Scientist: How does a nanobody grip a surface where hydrophobic side chains and exposed backbone lie among acids and lysines? That is the problem at this site on a PilZ domain-containing protein from Bacillaceae.

The target sequence is: MGDRRYKRNEAFRYDFGKPLNCEYRQIKVVHDNIEIKSAPNAGEILNISPNGLQLSSEKGNRNLKNGEKVEFTFTLATEPFVMIGEVVWEKNEFHSTLYGVKFLTLGMEKAIVDDLKKFAKNQLKK

The starting nanobody is: QVQLVESGGGLVQAGGSLRLSCAASGSIFSTAPGGWYRQAPGKQRELVAAITSLGRTNYADSVKGRFTLSRDNAKNTVYLQMNSLKPEDTAVYYCNVQRVRAYWGQGTQVTVSS

The two are predicted to dock like this:
């Protein structure tokens, strides 16, 4: 599976040929407005857009649920992104569980697009 | 209850400068991602500048090189330094702090005369 180029003229998604490693943490809100984060879990991002991502997580990890809030840390080019998202669907597979995630973090859409362009350009040089 | 208090707006001549401040009050959310948005009459609210909890900044193309976002964690305050102001920068400027919930200030008017 090879890397995929950024699409400019539609609701764009970048499909990673080799999944992108990420770290994610479940967030629980307790006692009104207090947020508690889980320990970090390793995961893989299969695709990403400015508005969300698709996560693959191994069966040994704790299952996420629809509606669950999750913090993602990942790097596309130079500096890491820290994005909060909400799980909107799940799909069980043989070795993994896939999750659709929509981003709740605002204001990073352009930064994601810019870094995806850098990522895609670097893949073409290889 | 998180409250955001904006200040620094006003009237300025084109080419001038203003510094907006947004202080968080009554909350511990000062380290959350945040930034500045603006809305001119009849326009959609648009991003001006944003900063992540790790300090990464992102600017709208229309303000790059003219506006600088900074954060003072000790004061729970985010700043927007606006230089080389243009009449098209005229808008109500809103600060935002984003965690699982989004918090918005009431807005501060910036008016740039030609």
């Amino acid at each position: 599976m090879g890397d995929r180029r950024y699409k400019r003229n539609e609701a764009f998604r970048y499909d990673f040929g080799k999944p992108l490693n990420c770290e994610y943490r479940q967030i629980k809100v307790v006692h009104d407005n207090i947020e508690i984060k889980s320990a970090p879990n390793a995961g893989e991002i299969l695709n990403i857009s400015p508005n969300g991502l698709q996560l693959s997580s191994e069966k040994g990890n704790r299952n996420l649920k629809n509606g669950e809030k999750v913090e993602f840390t990942f790097t596309l080019a130079t500096e890491p992104f820290v994005m909060i998202g909400e799980v909107v669907w799940e799909k069980n597979e043989f070795h993994s569980t896939l999750y659709g995630v929509k981003f709740l973090t605002l204001g990073m859409e352009k930064a994601i697009v810019d870094d995806l362009k850098k990522f895609a350009k670097n893949q073409l040089k290889k | 209850q998180v409250q955001l208090v904006e200040s620094g707006g006003g009237l300025v001549q084109a080419g001038g400068s203003l510094r907006l401040s947004c202080a968080a009050s009554g909350s511990i959310f000062s380290t959350a991602p945040g930034g500045w948005y603006r809305q001119a009459p009849g326009k959609q609210r648009e991003l001006v500048a944003a900063i992540t909890s790790l300090g990464r900044t992102n600017y709208a193309d229309s303000v790059k090189g003219r506006f600088t976002l900074s954060r003072d964690n000790a004061k729970n305050t985010v700043y927007l330094q606006m230089n080389s102001l243009k009449p098209e920068d005229t808008a109500v400027y809103y600060c935002n702090v984003q965690r699982v919930r989004a918090y918005w200030g009431q807005g501060t008017q910036v008016t740039v005369s030609s």

Colleague: All structures and binding outcomes here are computed, not measured. Numbering is sequential along each chain, without an antibody scheme, and residues are the nanobody's unless assigned to the target.

At the start, Tyr37 and Asn58 hydrogen-bond to the backbone of target Gly107, while Leu47 and Ala50 rest against that glycine. CDR2 also covers target Pro80, Phe81, Val82 and Met108, and CDR3 reaches the strands around target Glu35. Each trial edits the best design so far, called the template, and is compared with it.

Scientist: What does S53V/V100H do?

Colleague: It is predicted to impair binding. Ser53 in CDR2 only grazes target Val82, but Val100 in CDR3 nestles against target Ile27, Val29, Glu35 and Lys69. A larger, more polar histidine may suit that partly hydrophobic spot poorly, though the variant has no reliable pose to confirm it.

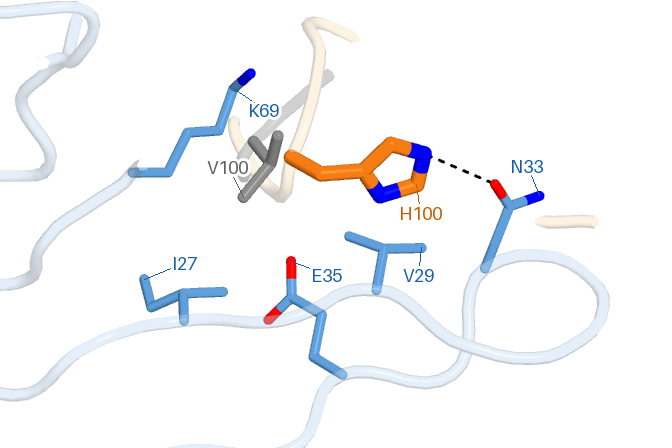
V100H beside target Ile27, Val29, Glu35 and Lys69, with the old side chain gray, the new one orange and target residues blue. Dashes in these pictures mark polar contacts in a single prediction; the text follows the consensus of the predictions, so the two can differ.

Scientist: And I51V/S53P, both in CDR2?

Colleague: That pair underperforms in silico. Ile51 and Ser53 only brush target Met108 and Val82, respectively, and the variant's placement is uncertain. Such faint contacts do not explain the result.

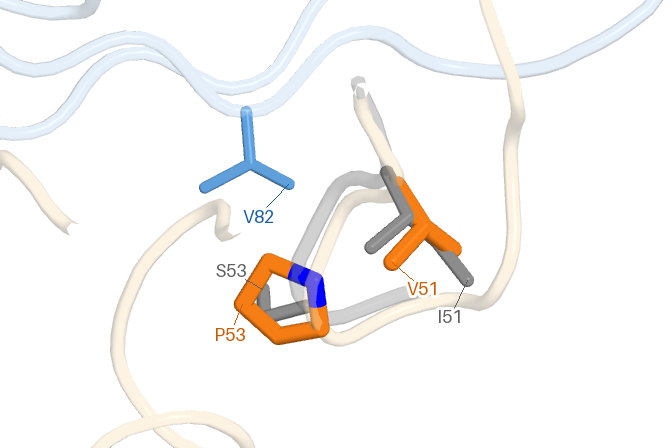
I51V/S53P near target Val82, with the variant laid onto the earlier pose.

Scientist: What about T31D/L54D/R101I, one edit in each CDR?

Colleague: The combination is predicted to be deleterious, and no dependable pose emerges. Thr31 and Arg101 hardly engage the target, whereas Leu54 lies against target Pro80 and Val82. Aspartate there would probably give up water without gaining a charged partner.

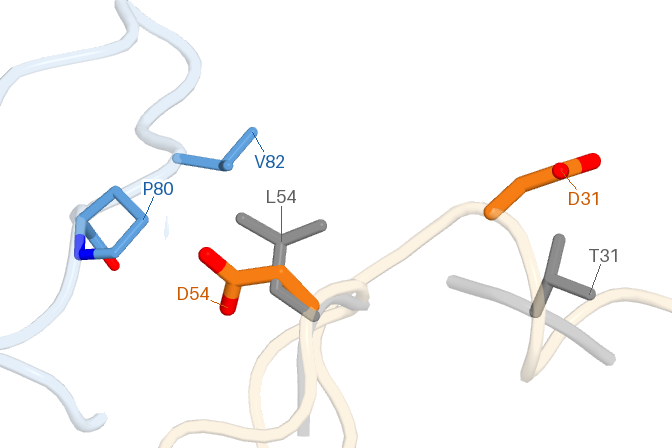
L54D and T31D laid onto the earlier pose, with target Pro80 and Val82.

Scientist: How does L54I/V100H/R101T fare?

Colleague: It is predicted to destabilize the complex. Isoleucine keeps position 54 hydrophobic but moves its branch, histidine again replaces the well-packed Val100, and Arg101 has only a glancing contact with target Asn33 to lose. Histidine is a recurring suspect, but it is not isolated and the new contacts are uncertain.

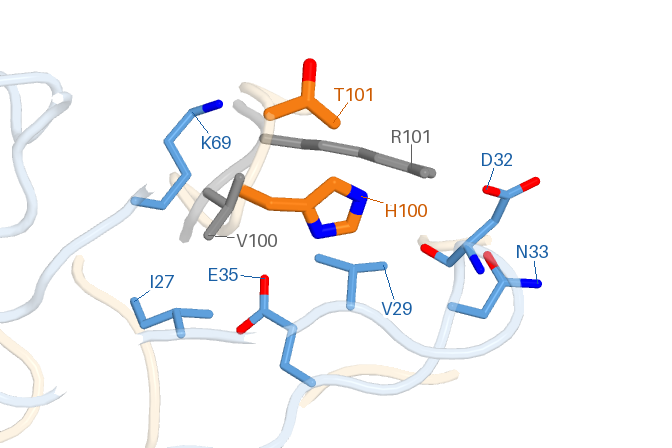
V100H and R101T with target Ile27, Val29, Asn33, Glu35 and Lys69.

Scientist: Suppose the edits are A50H/R56Y/Q98W?

Colleague: They are predicted to impair binding, leaving the pose unresolved. In CDR2, Ala50 sits against target Gly107, where a ring may not fit, and Arg56 forms a salt bridge with target Asp115 that tyrosine cannot keep. Tryptophan also adds bulk where Gln98 skims target Leu104, Thr105 and Leu106.

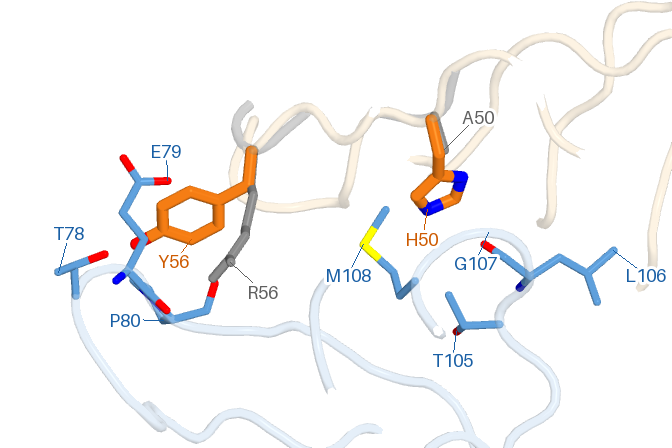
R56Y and A50H laid onto the earlier pose, near target Glu79, Pro80, Gly107 and Met108.

Scientist: What happens with F29N/Y103V?

Colleague: This trial underperforms in silico. Phe29 in CDR1 has no lasting target contact, and Tyr103 in CDR3 just reaches target Asn33. The variant cannot be placed reliably, and the contacts offer no explanation, though these rings might support the nanobody's own loops.

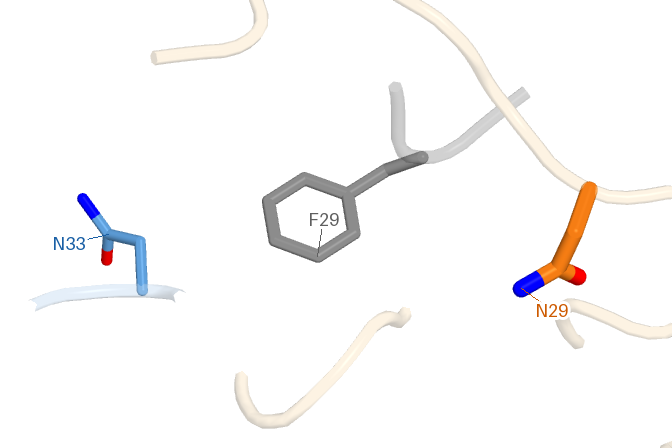
F29N laid onto the earlier pose, with target Asn33.

Scientist: And N58W/Y103E?

Colleague: The prediction is a destabilized complex, with no trustworthy pose. Besides its hydrogen bond to target Gly107, Asn58 fits against target Met108 and Ala111. Tryptophan probably cannot reproduce that compact polar fit, although the new charge at 103 may also matter.

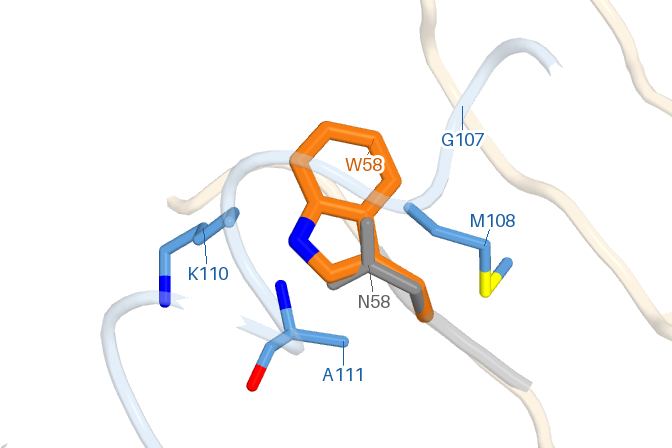
N58W laid onto the earlier pose, beside target Gly107, Met108, Lys110 and Ala111.

Scientist: What comes of P33F/R101T?

Colleague: It is predicted to improve binding greatly and becomes the template. Pro33 in CDR1 has no persistent contact, but Phe33 reaches target Val82 and Thr105, plausibly burying their nonpolar surfaces. Thr101 does not engage the target. Elsewhere, Arg56 gains a salt bridge to target Glu79, and Gln98 a hydrogen bond to the backbone of target Leu106, while Val100 loses its contact with target Ile27 and its backbone bond to target Glu35. Phenylalanine looks the likelier contributor, but the edits are not separated.

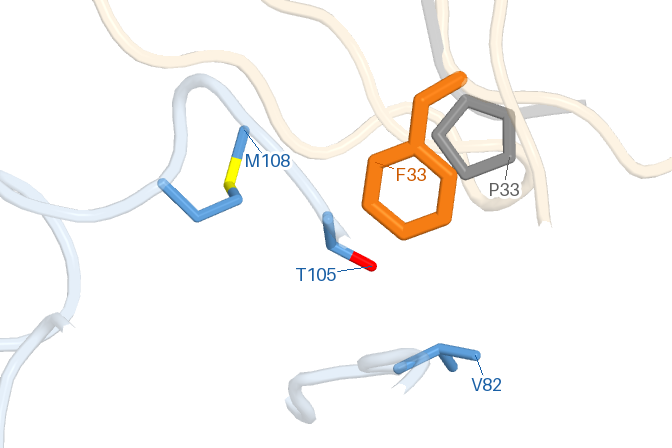
P33F with target Val82, Thr105 and Met108.

Scientist: How about I28N/T31E in CDR1?

Colleague: The pair outperforms the template in silico and is carried forward. Ile28 leans on target Asn33, whereas Asn28 only grazes target Glu35. Glu31 replaces an unengaged threonine and forms a salt bridge with target Lys37. That attraction may outweigh repulsion from the nearby target Glu35 and Glu71.

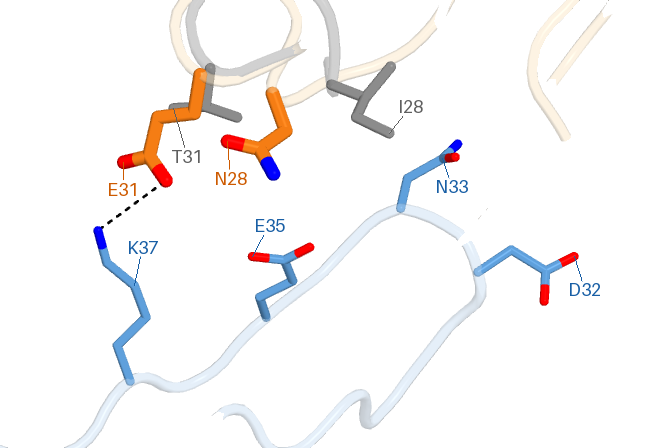
T31E and I28N with target Asp32, Asn33, Glu35 and Lys37.

Scientist: What is the effect of N58Y/R99V/V100W?

Colleague: It is predicted to be strongly deleterious, with no credible pose. Arg99 in CDR3 pairs with target Glu35 and Glu71, which valine cannot do. Large rings also replace Asn58, at target Gly107, and Val100, against target Val29 and Lys69. Lost charge and crowding could both contribute.

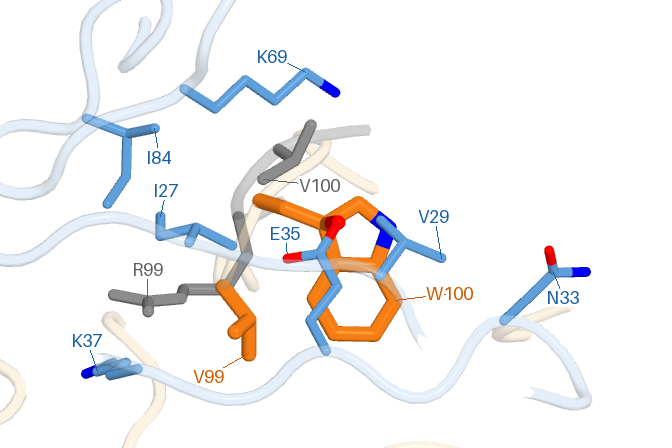
V100W and R99V with target Ile27, Val29, Glu35, Lys37 and Lys69.

Scientist: And R56E/Y59H in CDR2?

Colleague: These edits are predicted to destabilize the complex severely. Arg56 bridges target Glu79 and Asp115 while lying against target Phe81, so glutamate would presumably be repelled. Tyr59 has only marginal contact with target Lys110. Charge reversal is the natural suspect, though the variant's geometry is uncertain.

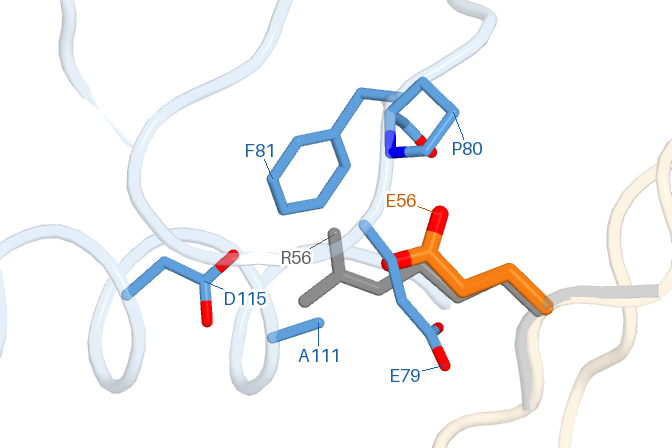
R56E laid onto the earlier pose, near target Glu79, Phe81 and Asp115.

Scientist: What if N28I/F33P restores those starting residues?

Colleague: The variant underperforms by a wide margin in silico. Pro33 touches target Thr105 but loses target Val82, and Ile28 finds no steady partner. Glu31 also loses its bridge to target Lys37, although Val100 regains its earlier contacts. This fits a role for Phe33, again without isolating it.

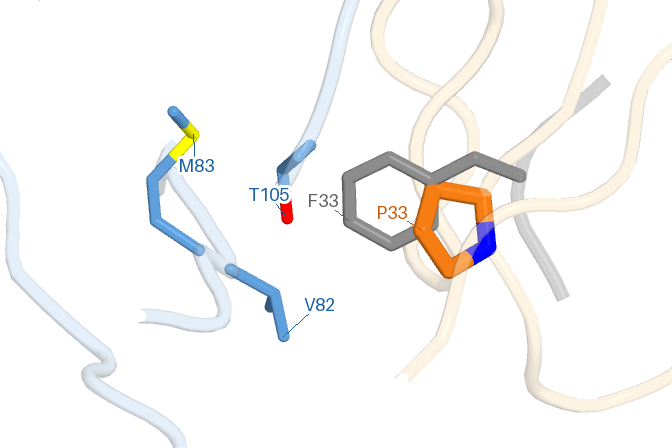
F33P with target Val82, Met83 and Thr105.

Scientist: Where does T52V/R56D lead?

Colleague: It is predicted to impair binding sharply, and the pose is unsettled. Valine removes the hydroxyl of Thr52, which rests on target Met108. Aspartate puts another acid where Arg56 meets the target's carboxylates, suggesting the same repulsion as with glutamate.

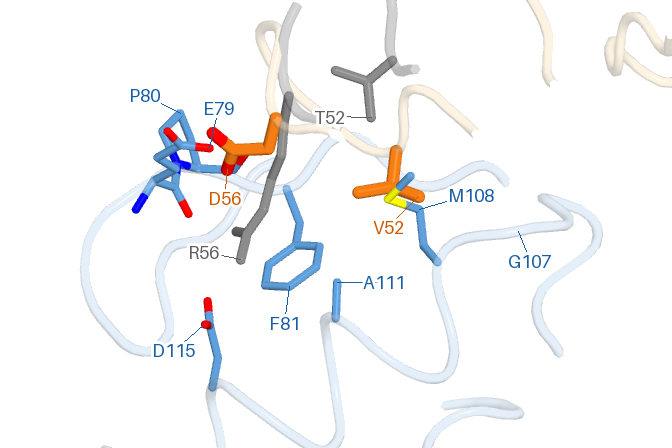
R56D and T52V laid onto the earlier pose, with target Glu79, Phe81, Met108 and Asp115.

Scientist: What about A32S/F33I?

Colleague: That is predicted to be neutral, so the template stays. Position 32 makes no stable contact either way. Ile33 trades the ring's firmer packing for light touches on target Val82, Thr105, Leu106 and Met108, and Arg56 gains contact with that methionine. A branched hydrophobe apparently can serve here, at least alongside Ser32.

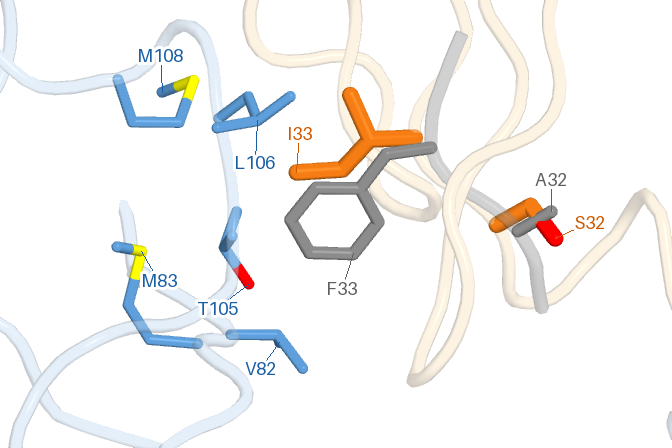
F33I and A32S with target Val82, Thr105, Leu106 and Met108.

Scientist: And F33M/N58D/Y103V?

Colleague: Together they are predicted to be highly deleterious, with no convincing placement. Methionine is more flexible than Phe33, and valine removes a ring at the fringe of target Asp32 and Asn33. Aspartate keeps the shape of Asn58 but lacks its amide donor, which may break the hydrogen bond to target Gly107. Their shares cannot be separated.

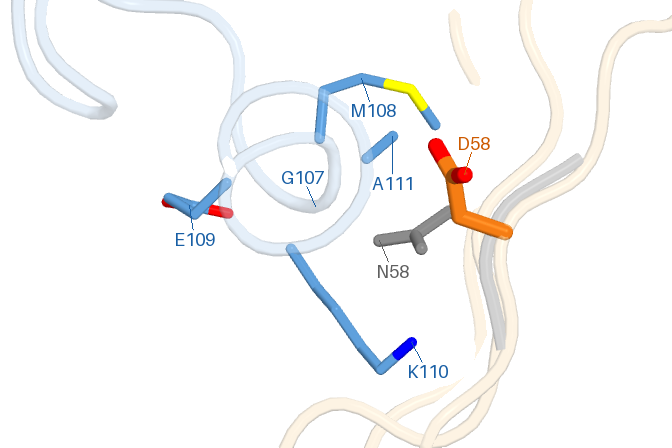
N58D laid onto the earlier pose, beside target Gly107, Met108, Glu109 and Ala111.

Scientist: How does S53P/T57I/A102I turn out?

Colleague: It is predicted to stabilize the complex and becomes the template. Unlike Ala102, Ile102 in CDR3 reaches target Leu106, a plausible hydrophobic gain. Pro53 still only brushes target Val82, and position 57 stays unengaged. Gln1 picks up target Asp32, Val100 recovers target Ile27, and Glu31 no longer sits close to target Glu35. S53P also appears in an earlier losing pair, so a group's outcome says little about each member.

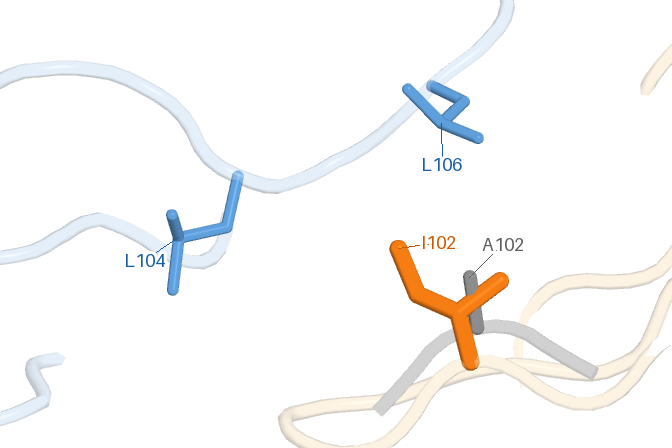
A102I with target Leu104 and Leu106.

Scientist: What follows from S27N/Q98H/R99F?

Colleague: Binding is predicted to be greatly impaired, and the pose shifts. Gln98 lies against target Thr105 and Leu106 and bonds to the latter's backbone, whereas His98 merely skims that loop. Phe99 loses the salt bridges to target Glu35 and Glu71, and Asn27 loses a faint touch on target Asn33. Gln1 and Val100 shed contacts too. Removing both polar anchors probably lets CDR3 slip.

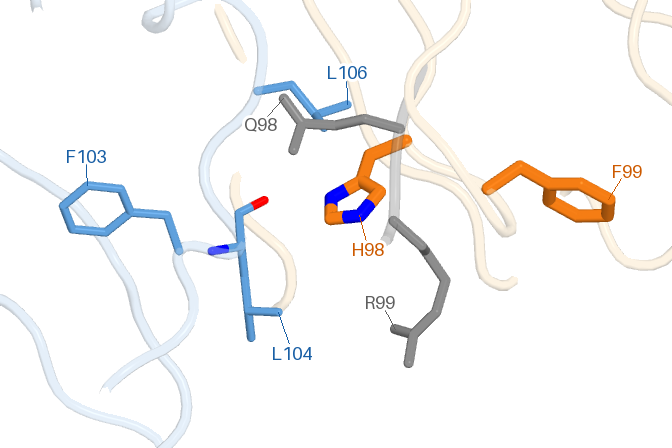
R99F and Q98H with target Phe103, Leu104 and Leu106, the old binder laid onto the new pose.

Scientist: And L54G/Y103R?

Colleague: It underperforms the template in silico. Glycine gives up the packing of Leu54 on target Pro80 and Val82, and Arg103 loses tyrosine's light contact with target Asp32 and Asn33. Gln1 also leaves target Asp32, and Gln98 leaves target Thr105. Uncovering the hydrophobic patch is one likely cost.

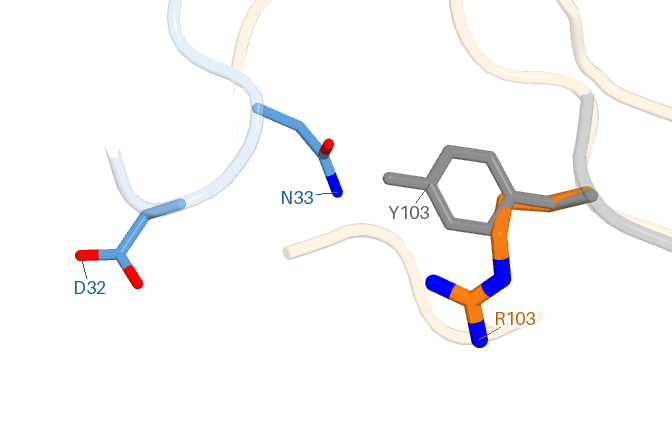
Y103R with target Asp32 and Asn33.

Scientist: Which design is best overall?

Colleague: The one carrying I28N/T31E/P33F/S53P/T57I/R101T/A102I. It far outperforms the start in silico, with a confidently predicted interface.

Its sequence is: QVQLVESGGGLVQAGGSLRLSCAASGSNFSEAFGGWYRQAPGKQRELVAAITPLGRINYADSVKGRFTLSRDNAKNTVYLQMNSLKPEDTAVYYCNVQRVTIYWGQGTQVTVSS

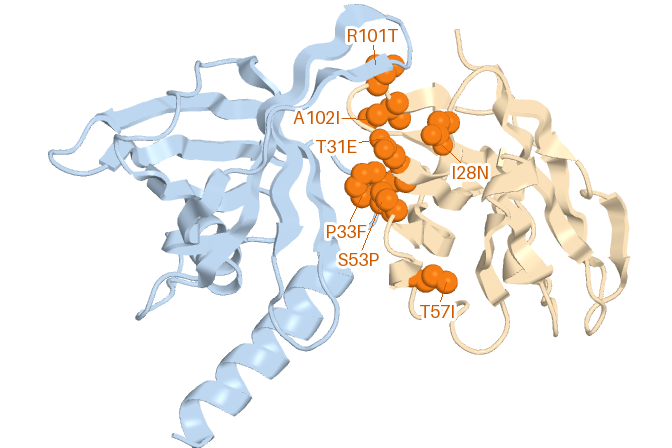
The whole final complex, with the target pale blue, the binder pale orange and side chains that differ from the start as orange spheres.

Scientist: So what does this target want from a binder?

Colleague: The predictions favor hydrophobic cover held by polar anchors, although every preference is inferred from grouped edits. The cover comes from Phe33 on target Val82, Ile84 and Thr105, Leu54 on target Pro80 and Val82, a compact Val100 by target Ile27 and Val29, and Ile102 on target Leu106. Tyr37 and the amides Asn58 and Gln98 bond to the target's backbone at Gly107 and Leu106. Arg56 and Arg99 answer the target's acids, while Glu31 and Asp61 pair with target Lys37 and Lys110, respectively.

The predictions disfavor designs with acids at 54, 56 or 58, rings at 50, 58, 98 or 100, glycine at 54, a return to proline at 33, or the loss of either anchoring arginine.